Designing a minibinder for the cupin domain-containing protein of Leyella lascolaii

Target sequence: MRKADLNSIAPQPTSHGCGMKRVLVSNGDVSSPVTQIAVTSLVKGERTGRHSHPTMDEFFLVRRGSIRITVGEDTEVFGADGFVSVPAGTAHEMEAVTDCEILTIGCAVV

Starting binder: GSKEDEKGFLPEEAKVKRAVEILLERIPKEKNKDLFEEYEKLREAFKEGKLSEEERKEKLKELLRVHYNLAAIYAQLY

Predicted structure:
Amino acid sequence: MRKADLNSIAPQPTSHGCGMKRVLVSNGDVSSPVTQIAVTSLVKGERTGRHSHPTMDEFFLVRRGSIRITVGEDTEVFGADGFVSVPAGTAHEMEAVTDCEILTIGCAVV
Amino acid sequence: GSKEDEKGFLPEEAKVKRAVEILLERIPKEKNKDLFEEYEKLREAFKEGKLSEEERKEKLKELLRVHYNLAAIYAQLY
Repeated sequence: MRKADLNSIAPQPTSHGCGMKRVLVSNGDVSSPVTQIAVTSLVKGERTGRHSHPTMDEFFLVRRGSIRITVGEDTEVFGADGFVSVPAGTAHEMEAVTDCEILTIGCAVV
Repeated sequence: GSKEDEKGFLPEEAKVKRAVEILLERIPKEKNKDLFEEYEKLREAFKEGKLSEEERKEKLKELLRVHYNLAAIYAQLY
């Protein structure tokens, strides 16, 4: 059983040059295809670059604030409790409309 | 991979092989050296065609672990 208190996890930089994440699960913690479960925080105006993951699905649940998410060619603004999945190989990008927090889940797939 | 490149692999195993090769191709070699070597040993074992059913199941679990580790590395880089 893995336990964590999110408020006790020290934030670390994301790979996108902006934003911070608090990692709840790393791939080394599990035997399943989960690559990471983390809560990502972005400050208003921060954005990730457009990118894709060829063999990983991603799932995003907005915990607070608002974020613009583009999946393929479809763009939508998501508020709290908004959810979107990004299939493996699909390009996506994000822009914080307000300060926001997103639960992010990565899962390897064939 | 081509059909000849997948000789010795069952369909589900070949899917994992293809995913591994995609990631190995895209991740800088200095970040995947140990996993590349582990994959090459697994690939040769499947291609030899001498694995028992139980051995195939164990080798598939190992190949899946290689995939999961590479996917995690790729996600941290990109």

Every structure and binding effect described here is computed rather than measured.

1. What does p.Leu23Tyr do to the starting binder, our initial template? It is predicted to destabilize the complex greatly. Leu23, on the binder's first helix, rests against target Thr55, whereas the mutant has no reliable placement on the target. An aromatic ring may be too bulky here.

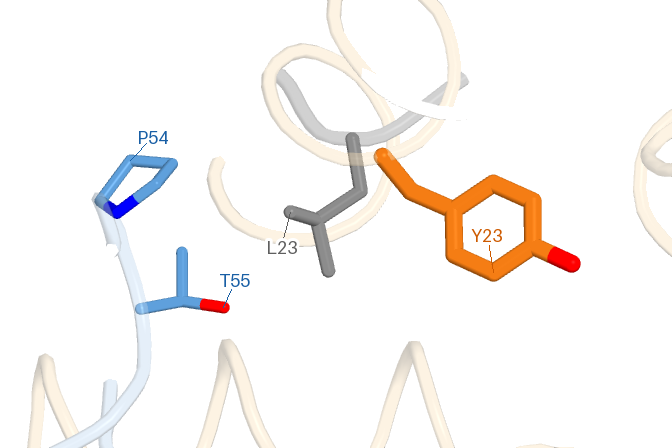
The p.Leu23Tyr mutant is overlaid on the template's pose, with the old side chain gray, the new one orange, and target Pro54 and Thr55 blue. Dashes in these pictures mark polar contacts in a single prediction; the text counts only contacts that most of the models share.

2. How does p.Ala19Trp/p.Arg26Ile/p.Ala75Glu fare? It gives a large predicted loss. In the template, Ala19, Arg26 and Ala75 meet target Thr55, Pro54 and Met56, respectively. Added bulk or charge could disturb these contacts, but the mutant's position is uncertain and no single edit can be blamed.

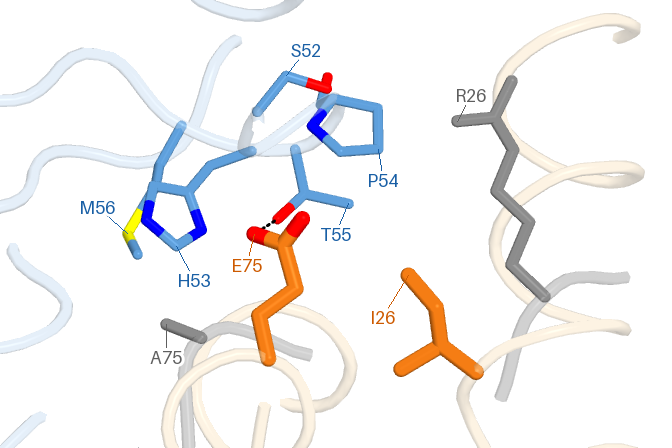
The p.Ala75Glu and p.Arg26Ile edits appear with target Pro54, Thr55 and Met56.

3. What follows from p.Leu23Thr/p.Arg65Ser/p.Gln76Asn? The mutant is predicted to destabilize the complex. Binder Thr23 forms a hydrogen bond to target Thr55, but the short Ser65 lacks arginine's bond to the target's Val30 backbone, and Asn76 only grazes the surface. Binder His67 shifts its hydrogen bond from target Thr55 to the Val109 backbone, and binder Ala19 loses Thr55. The new bonds apparently fail to compensate.

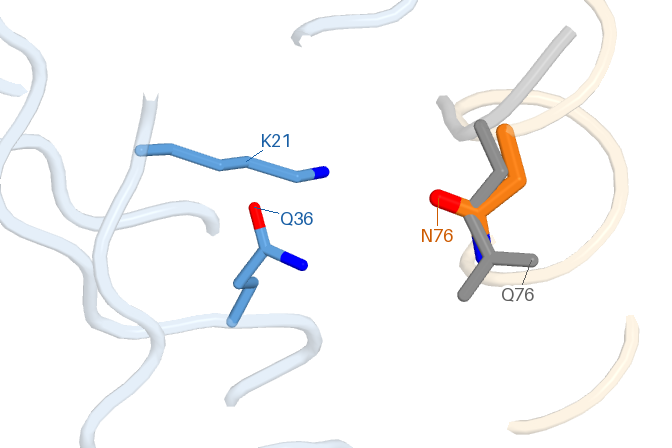
The p.Gln76Asn edit is shown near target Lys21 and Gln36.

4. What about p.His67Tyr/p.Tyr74Trp/p.Tyr78Ile? The predicted loss is large. On the template's third helix, His67 hydrogen-bonds to target Thr55 and nestles against Ala108 and Val109, while binder Tyr74 lies on target Pro54. The mutant cannot be placed reliably. Tyrosine may fit the histidine's niche poorly, though the other edits could also matter.

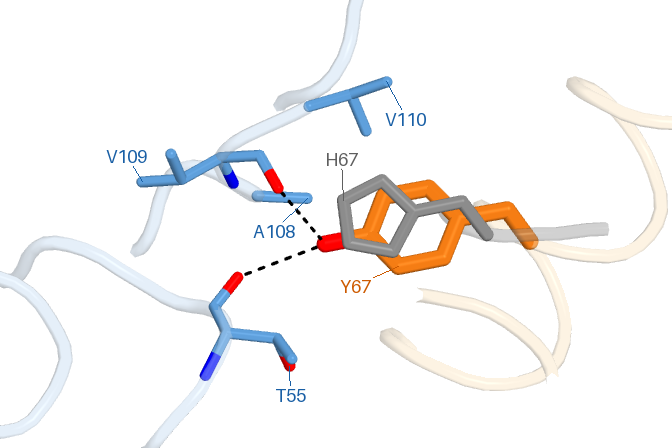
The p.His67Tyr edit is drawn with target Thr55, Ala108, Val109 and Val110.

5. Which way does p.Tyr74His/p.Tyr78Gln move the prediction? Toward a loss. Binder His74 keeps the contact with target Pro54. Terminal Gln78 settles against target His51 and His53 and bonds through its backbone to His16, all residues that tyrosine only brushes. These closer contacts do not explain the outcome.

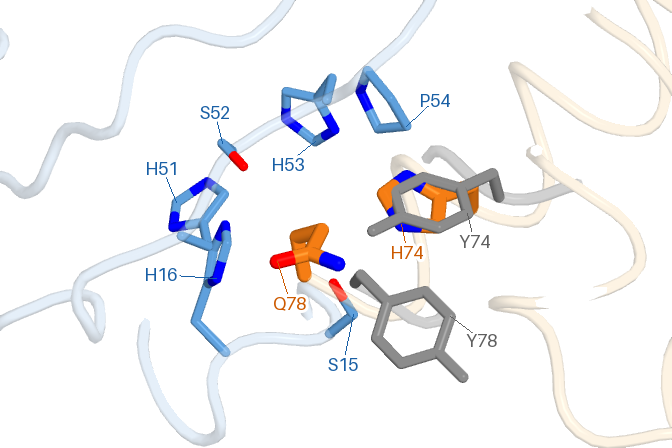
The p.Tyr78Gln and p.Tyr74His edits appear with target His16, His51, His53 and Pro54.

6. How does p.Glu38Ile/p.Tyr74Asp compare with the template? It is predicted to stabilize the complex and becomes the new template. Position 38, on the second helix, has no lasting target contact before or after. Binder Asp74 only skims target His53 and Pro54, giving up tyrosine's packing on the proline. The contacts neither explain the gain nor show which edit supplies it.

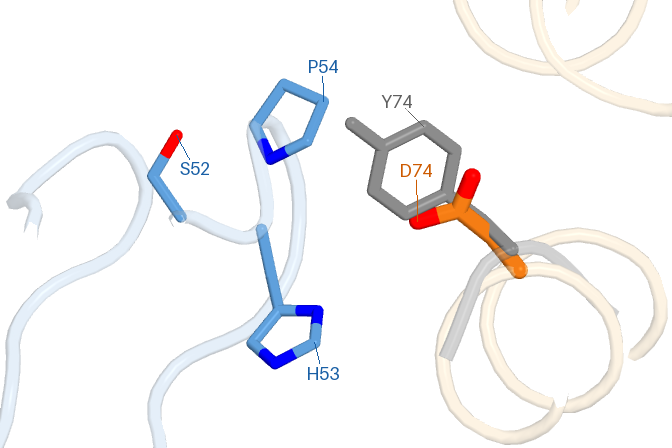
The p.Tyr74Asp edit is shown beside target Ser52, His53 and Pro54.

7. What happens with p.Ala72Gly? A predicted loss results. Binder Ala72 fits against target Asn27 and Thr35, which glycine hardly reaches. Removing the methyl group probably costs packing, and glycine's flexibility may also loosen the third helix.

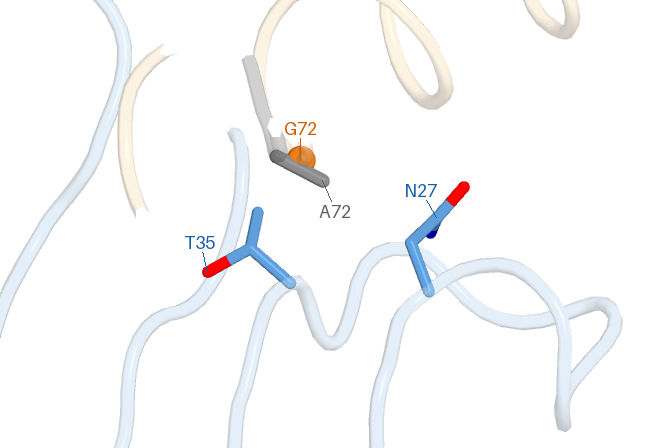
The p.Ala72Gly edit is drawn with target Asn27 and Thr35.

8. What comes of p.Arg26Val/p.His67Asn/p.Leu77Gln? These edits are predicted to destabilize the complex severely, leaving no dependable bound arrangement. Template Leu77 scarcely meets target Ser15, but binder Arg26 and His67 engage target Pro54 and Thr55, respectively. Their shorter replacements may fail to reach, although the effects cannot be separated.

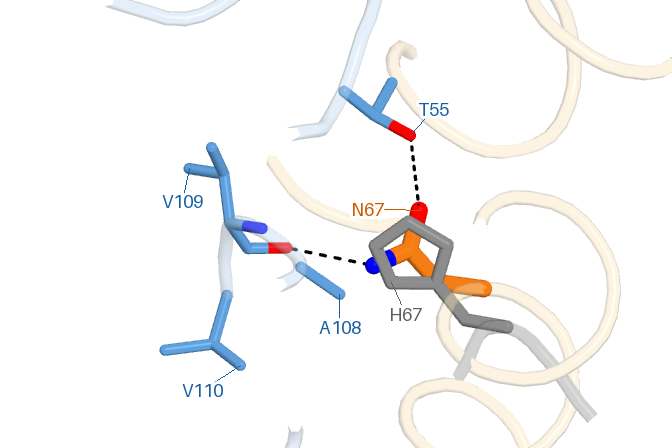
The p.His67Asn edit appears with target Thr55, Ala108, Val109 and Val110.

9. How does the complex respond to p.Lys15Arg/p.Leu23Phe? With a large predicted loss. Template Lys15 lies against target Val110, and Leu23 now lightly touches target Pro54 and Thr55. The mutant's placement is unresolved, as with tyrosine at 23, which suggests that rings fit badly there without clearing the edit at 15.

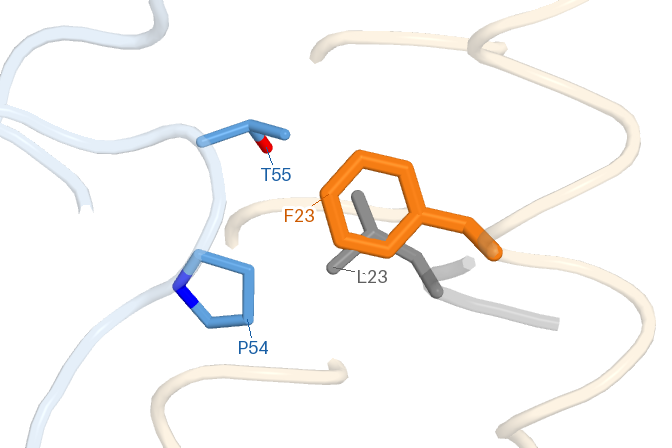
The p.Leu23Phe edit is shown with target Pro54 and Thr55.

10. What is the effect of p.Leu23Ile/p.Tyr68Met? The pair is predicted to destabilize the complex sharply. Binder Tyr68 spreads across target Ser32, Pro33 and Ala108, while the mutant finds no convincing position. Losing that flat ring, or moving the branch at 23 nearer the backbone, could be responsible.

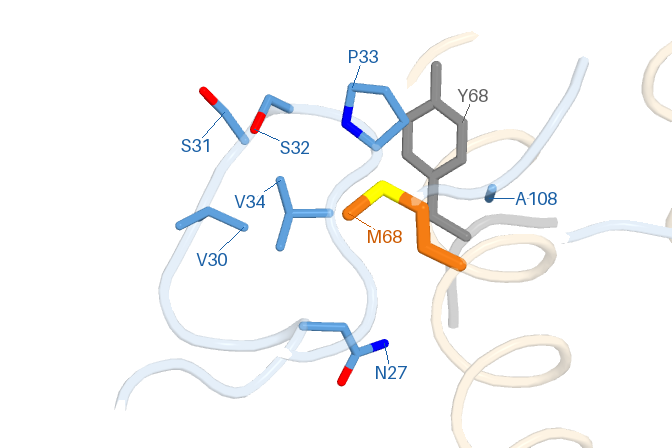
The p.Tyr68Met edit is drawn near target Ser32, Pro33 and Ala108.

11. Where does p.Asn69Arg lead? To a predicted gain, so the template takes on Arg69. Both side chains at this third-helix position only brush target Asn27. Added positive charge or arginine's greater preference for helices might help, but the contacts offer no explanation.

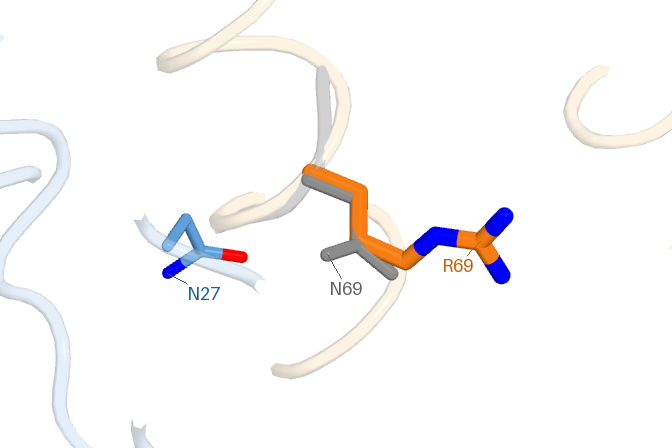
The p.Asn69Arg edit appears beside target Asn27.

12. What does p.Phe36Tyr do? Predicted stability is essentially unchanged, and the template stays. Neither ring at this second-helix position holds a target contact. Binder Ala72 loses its packing on target Asn27 at little apparent cost.

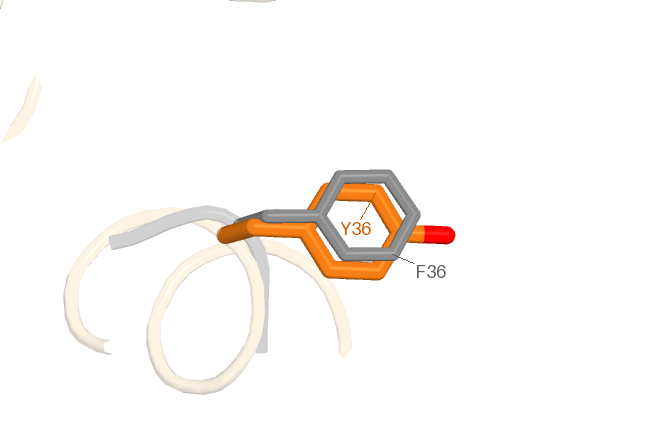
The p.Phe36Tyr edit is shown with no target residue close enough to draw.

13. And p.Leu24Met? It makes little predicted difference and is not kept. One hydrophobic side chain replaces another on the first helix, neither engaging the target, although binder Val16 loses its contact with target Val110.

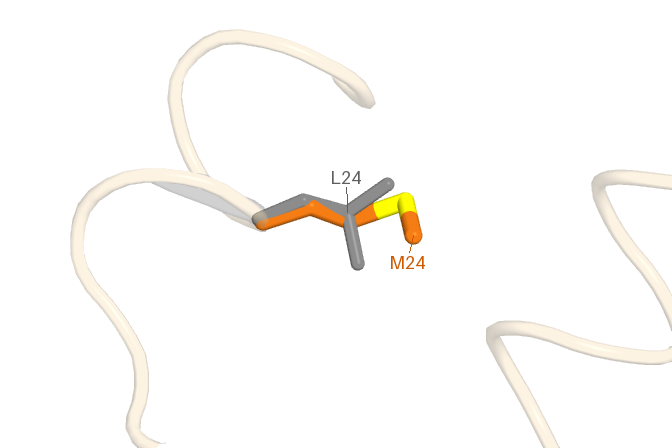
The p.Leu24Met edit appears without any target residue in drawing range.

14. How does p.Ala19Thr/p.Ala72His/p.Ala75Thr turn out? It is predicted to destabilize the complex greatly. Binder Thr19 and Thr75 retain the alanines' contacts with target Thr55 and Met56. Binder His72 still meets target Asn27 and now hydrogen-bonds to the Thr35 backbone, while binder Gln76 bonds to target Gln36. These contacts leave the loss unexplained, though larger side chains may strain a close fit.

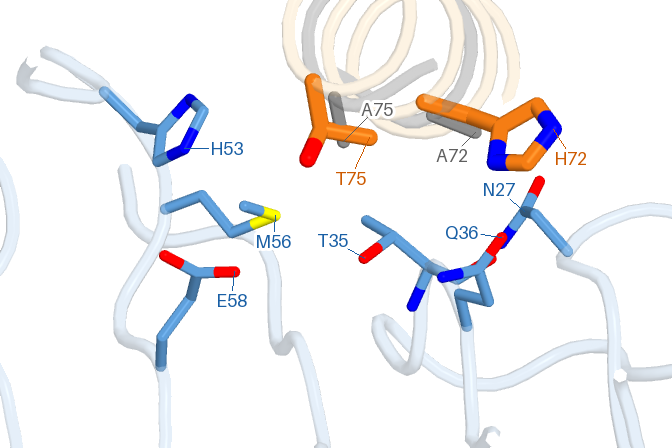
The p.Ala72His and p.Ala75Thr edits are drawn with target Asn27, Thr35, Gln36 and Met56.

15. What should we expect from p.Tyr68Ile? A large predicted loss. Binder Ile68 still touches target Pro33 but gives up Ser32 and Ala108, and binder Lys15 parts from target Val110. Isoleucine's branched shape seems a poor substitute for a broad ring on this patch.

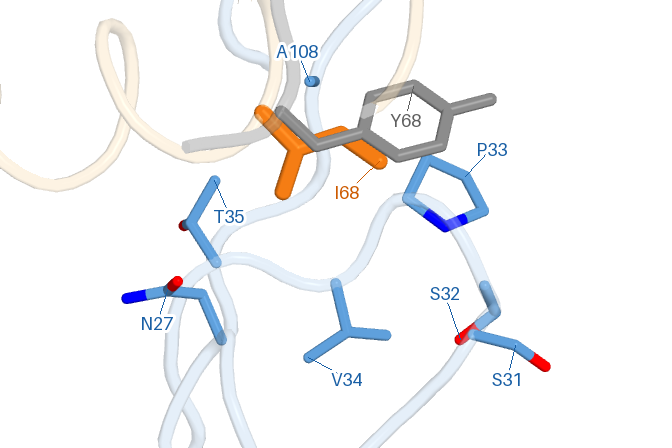
The p.Tyr68Ile edit is shown with target Ser32, Pro33 and Ala108.

16. How does p.Arg26Ser affect the complex? It is predicted to destabilize it strongly. Binder Arg26 leans on target Pro54, whereas serine makes no persistent contact. Arginine's long hydrocarbon stem probably suits the proline ring, and new backbone hydrogen bonds from binder Gln76 and Tyr78 to target Ser15 do not appear to compensate.

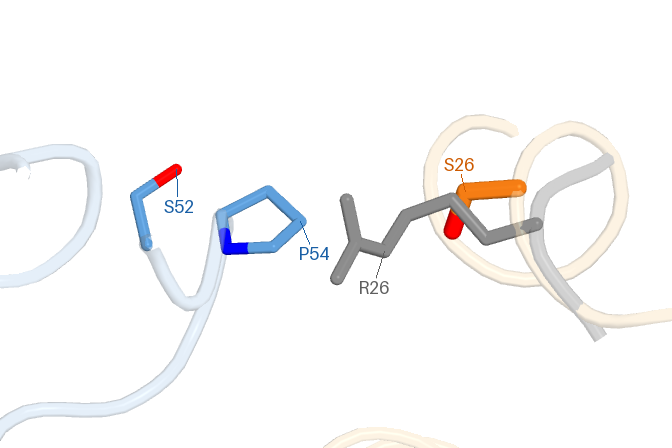
The p.Arg26Ser edit appears near target Ser52 and Pro54.

17. What results from p.Arg69Lys/p.Ala71Met/p.Tyr78Met? The prediction is a steep loss. Binder Lys69 drops arginine's faint contact with target Asn27. Binder Met71 presses on target Thr35 and Ala108, and Met78 on target His51, where their predecessors only graze. Meanwhile, binder His67 trades target Ala108 and Val109 for Val110. Bulk at 71 may displace it, but that edit is not tested alone.

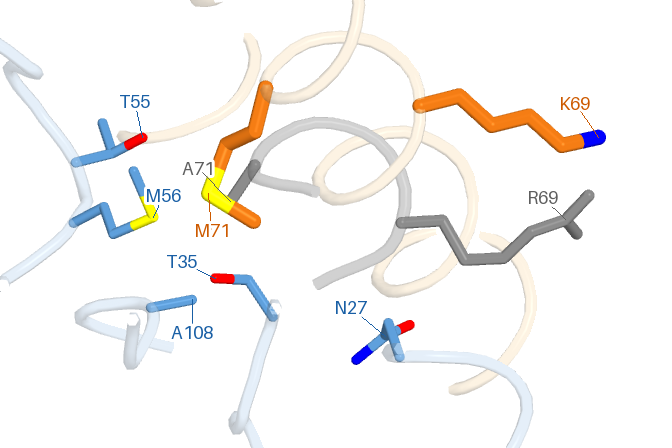
The p.Ala71Met and p.Arg69Lys edits are shown with target Asn27, Thr35 and Ala108.

18. What happens with p.Leu24Met/p.Glu54Lys/p.Tyr68Ser? The mutant is predicted to stabilize the complex, and all three edits enter the template. Binder Ser68 exchanges tyrosine's packing for a hydrogen bond to target Asn27, which binder Arg65 now also bonds through backbone and side chain. Binder Ala19 moves from target Thr55 to Val110. Serine may make room for this polar network, but it cannot take sole credit. Binder Met24 and Lys54 have no lasting target contact, yet only the former has appeared alone, with no predicted effect.

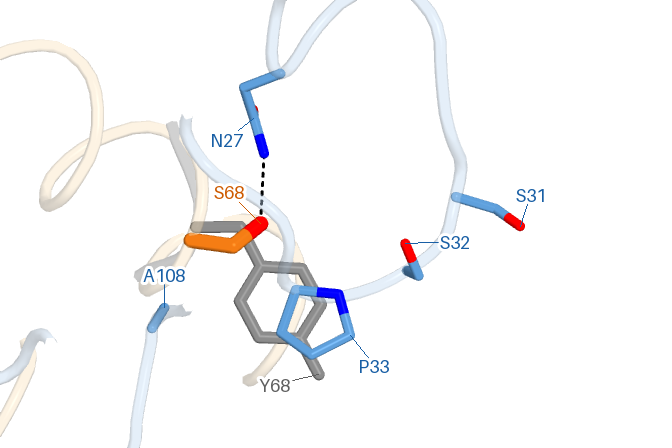
The p.Tyr68Ser edit is drawn with target Asn27, Ser32, Pro33 and Ala108.

19. What does p.Ser68Trp do? Predicted stability stays about level, so the template keeps serine. Binder Trp68 restores ring packing on target Ser32, Pro33 and Ala108, while binder positions 65 and 68 lose their bonds to target Asn27 and Lys15 leaves target Val110. Aromatic packing and the polar network appear to be comparable alternatives.

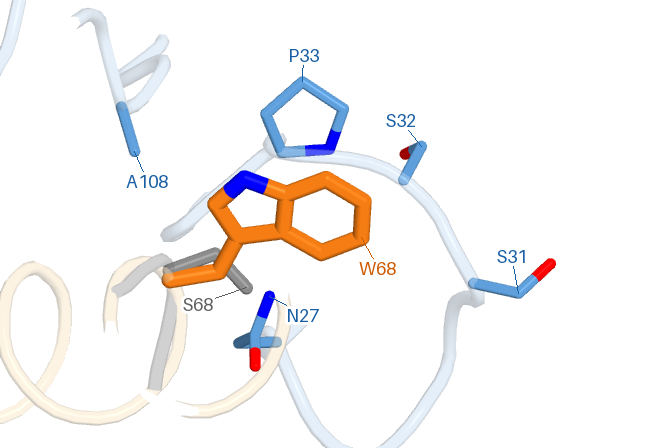
The p.Ser68Trp edit appears with target Asn27, Ser32, Pro33 and Ala108.

The best design overall is mutant 18, a large predicted gain over the start, carrying p.Leu24Met/p.Glu38Ile/p.Glu54Lys/p.Tyr68Ser/p.Asn69Arg/p.Tyr74Asp.

Final binder: GSKEDEKGFLPEEAKVKRAVEILMERIPKEKNKDLFEIYEKLREAFKEGKLSEKERKEKLKELLRVHSRLAAIDAQLY

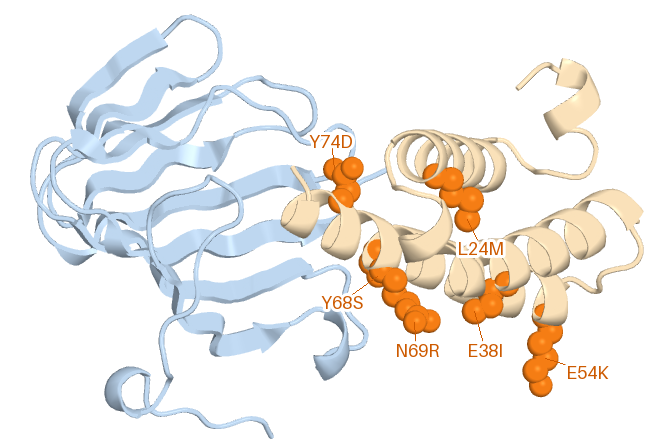
The final complex shows the target in pale blue and the binder in pale orange, with side chains that differ from the start as orange spheres.

The predictions favor a binder that engages this target through its first and third helices. On the first, Lys15, Val16 and Ala19 offer hydrocarbon surface to target Val110, while binder Ile22 and a long Arg26 cover target Pro54. On the third, His67 hydrogen-bonds to target Thr55 and fits against Ala108 through Val110, with binder Leu64 also on Val110. Binder Arg65 bonds to target Asn27 and Val30, and position 68 suits either a serine that bonds to Asn27 or a broad ring over target Pro33. Alanine is favored at binder position 72, against target Asn27 and Thr35, and at 75, against target Met56. Binder Arg69 and the Ile38/Asp74 pair are also favored, for reasons the contacts do not reveal.

The predictions argue against tyrosine at binder position 23, serine at 26, isoleucine at 68 and glycine at 72. Less firmly, because the evidence comes from combined edits, they discourage replacing the binder's Arg65 or His67, or enlarging its alanines at 19, 71, 72 and 75.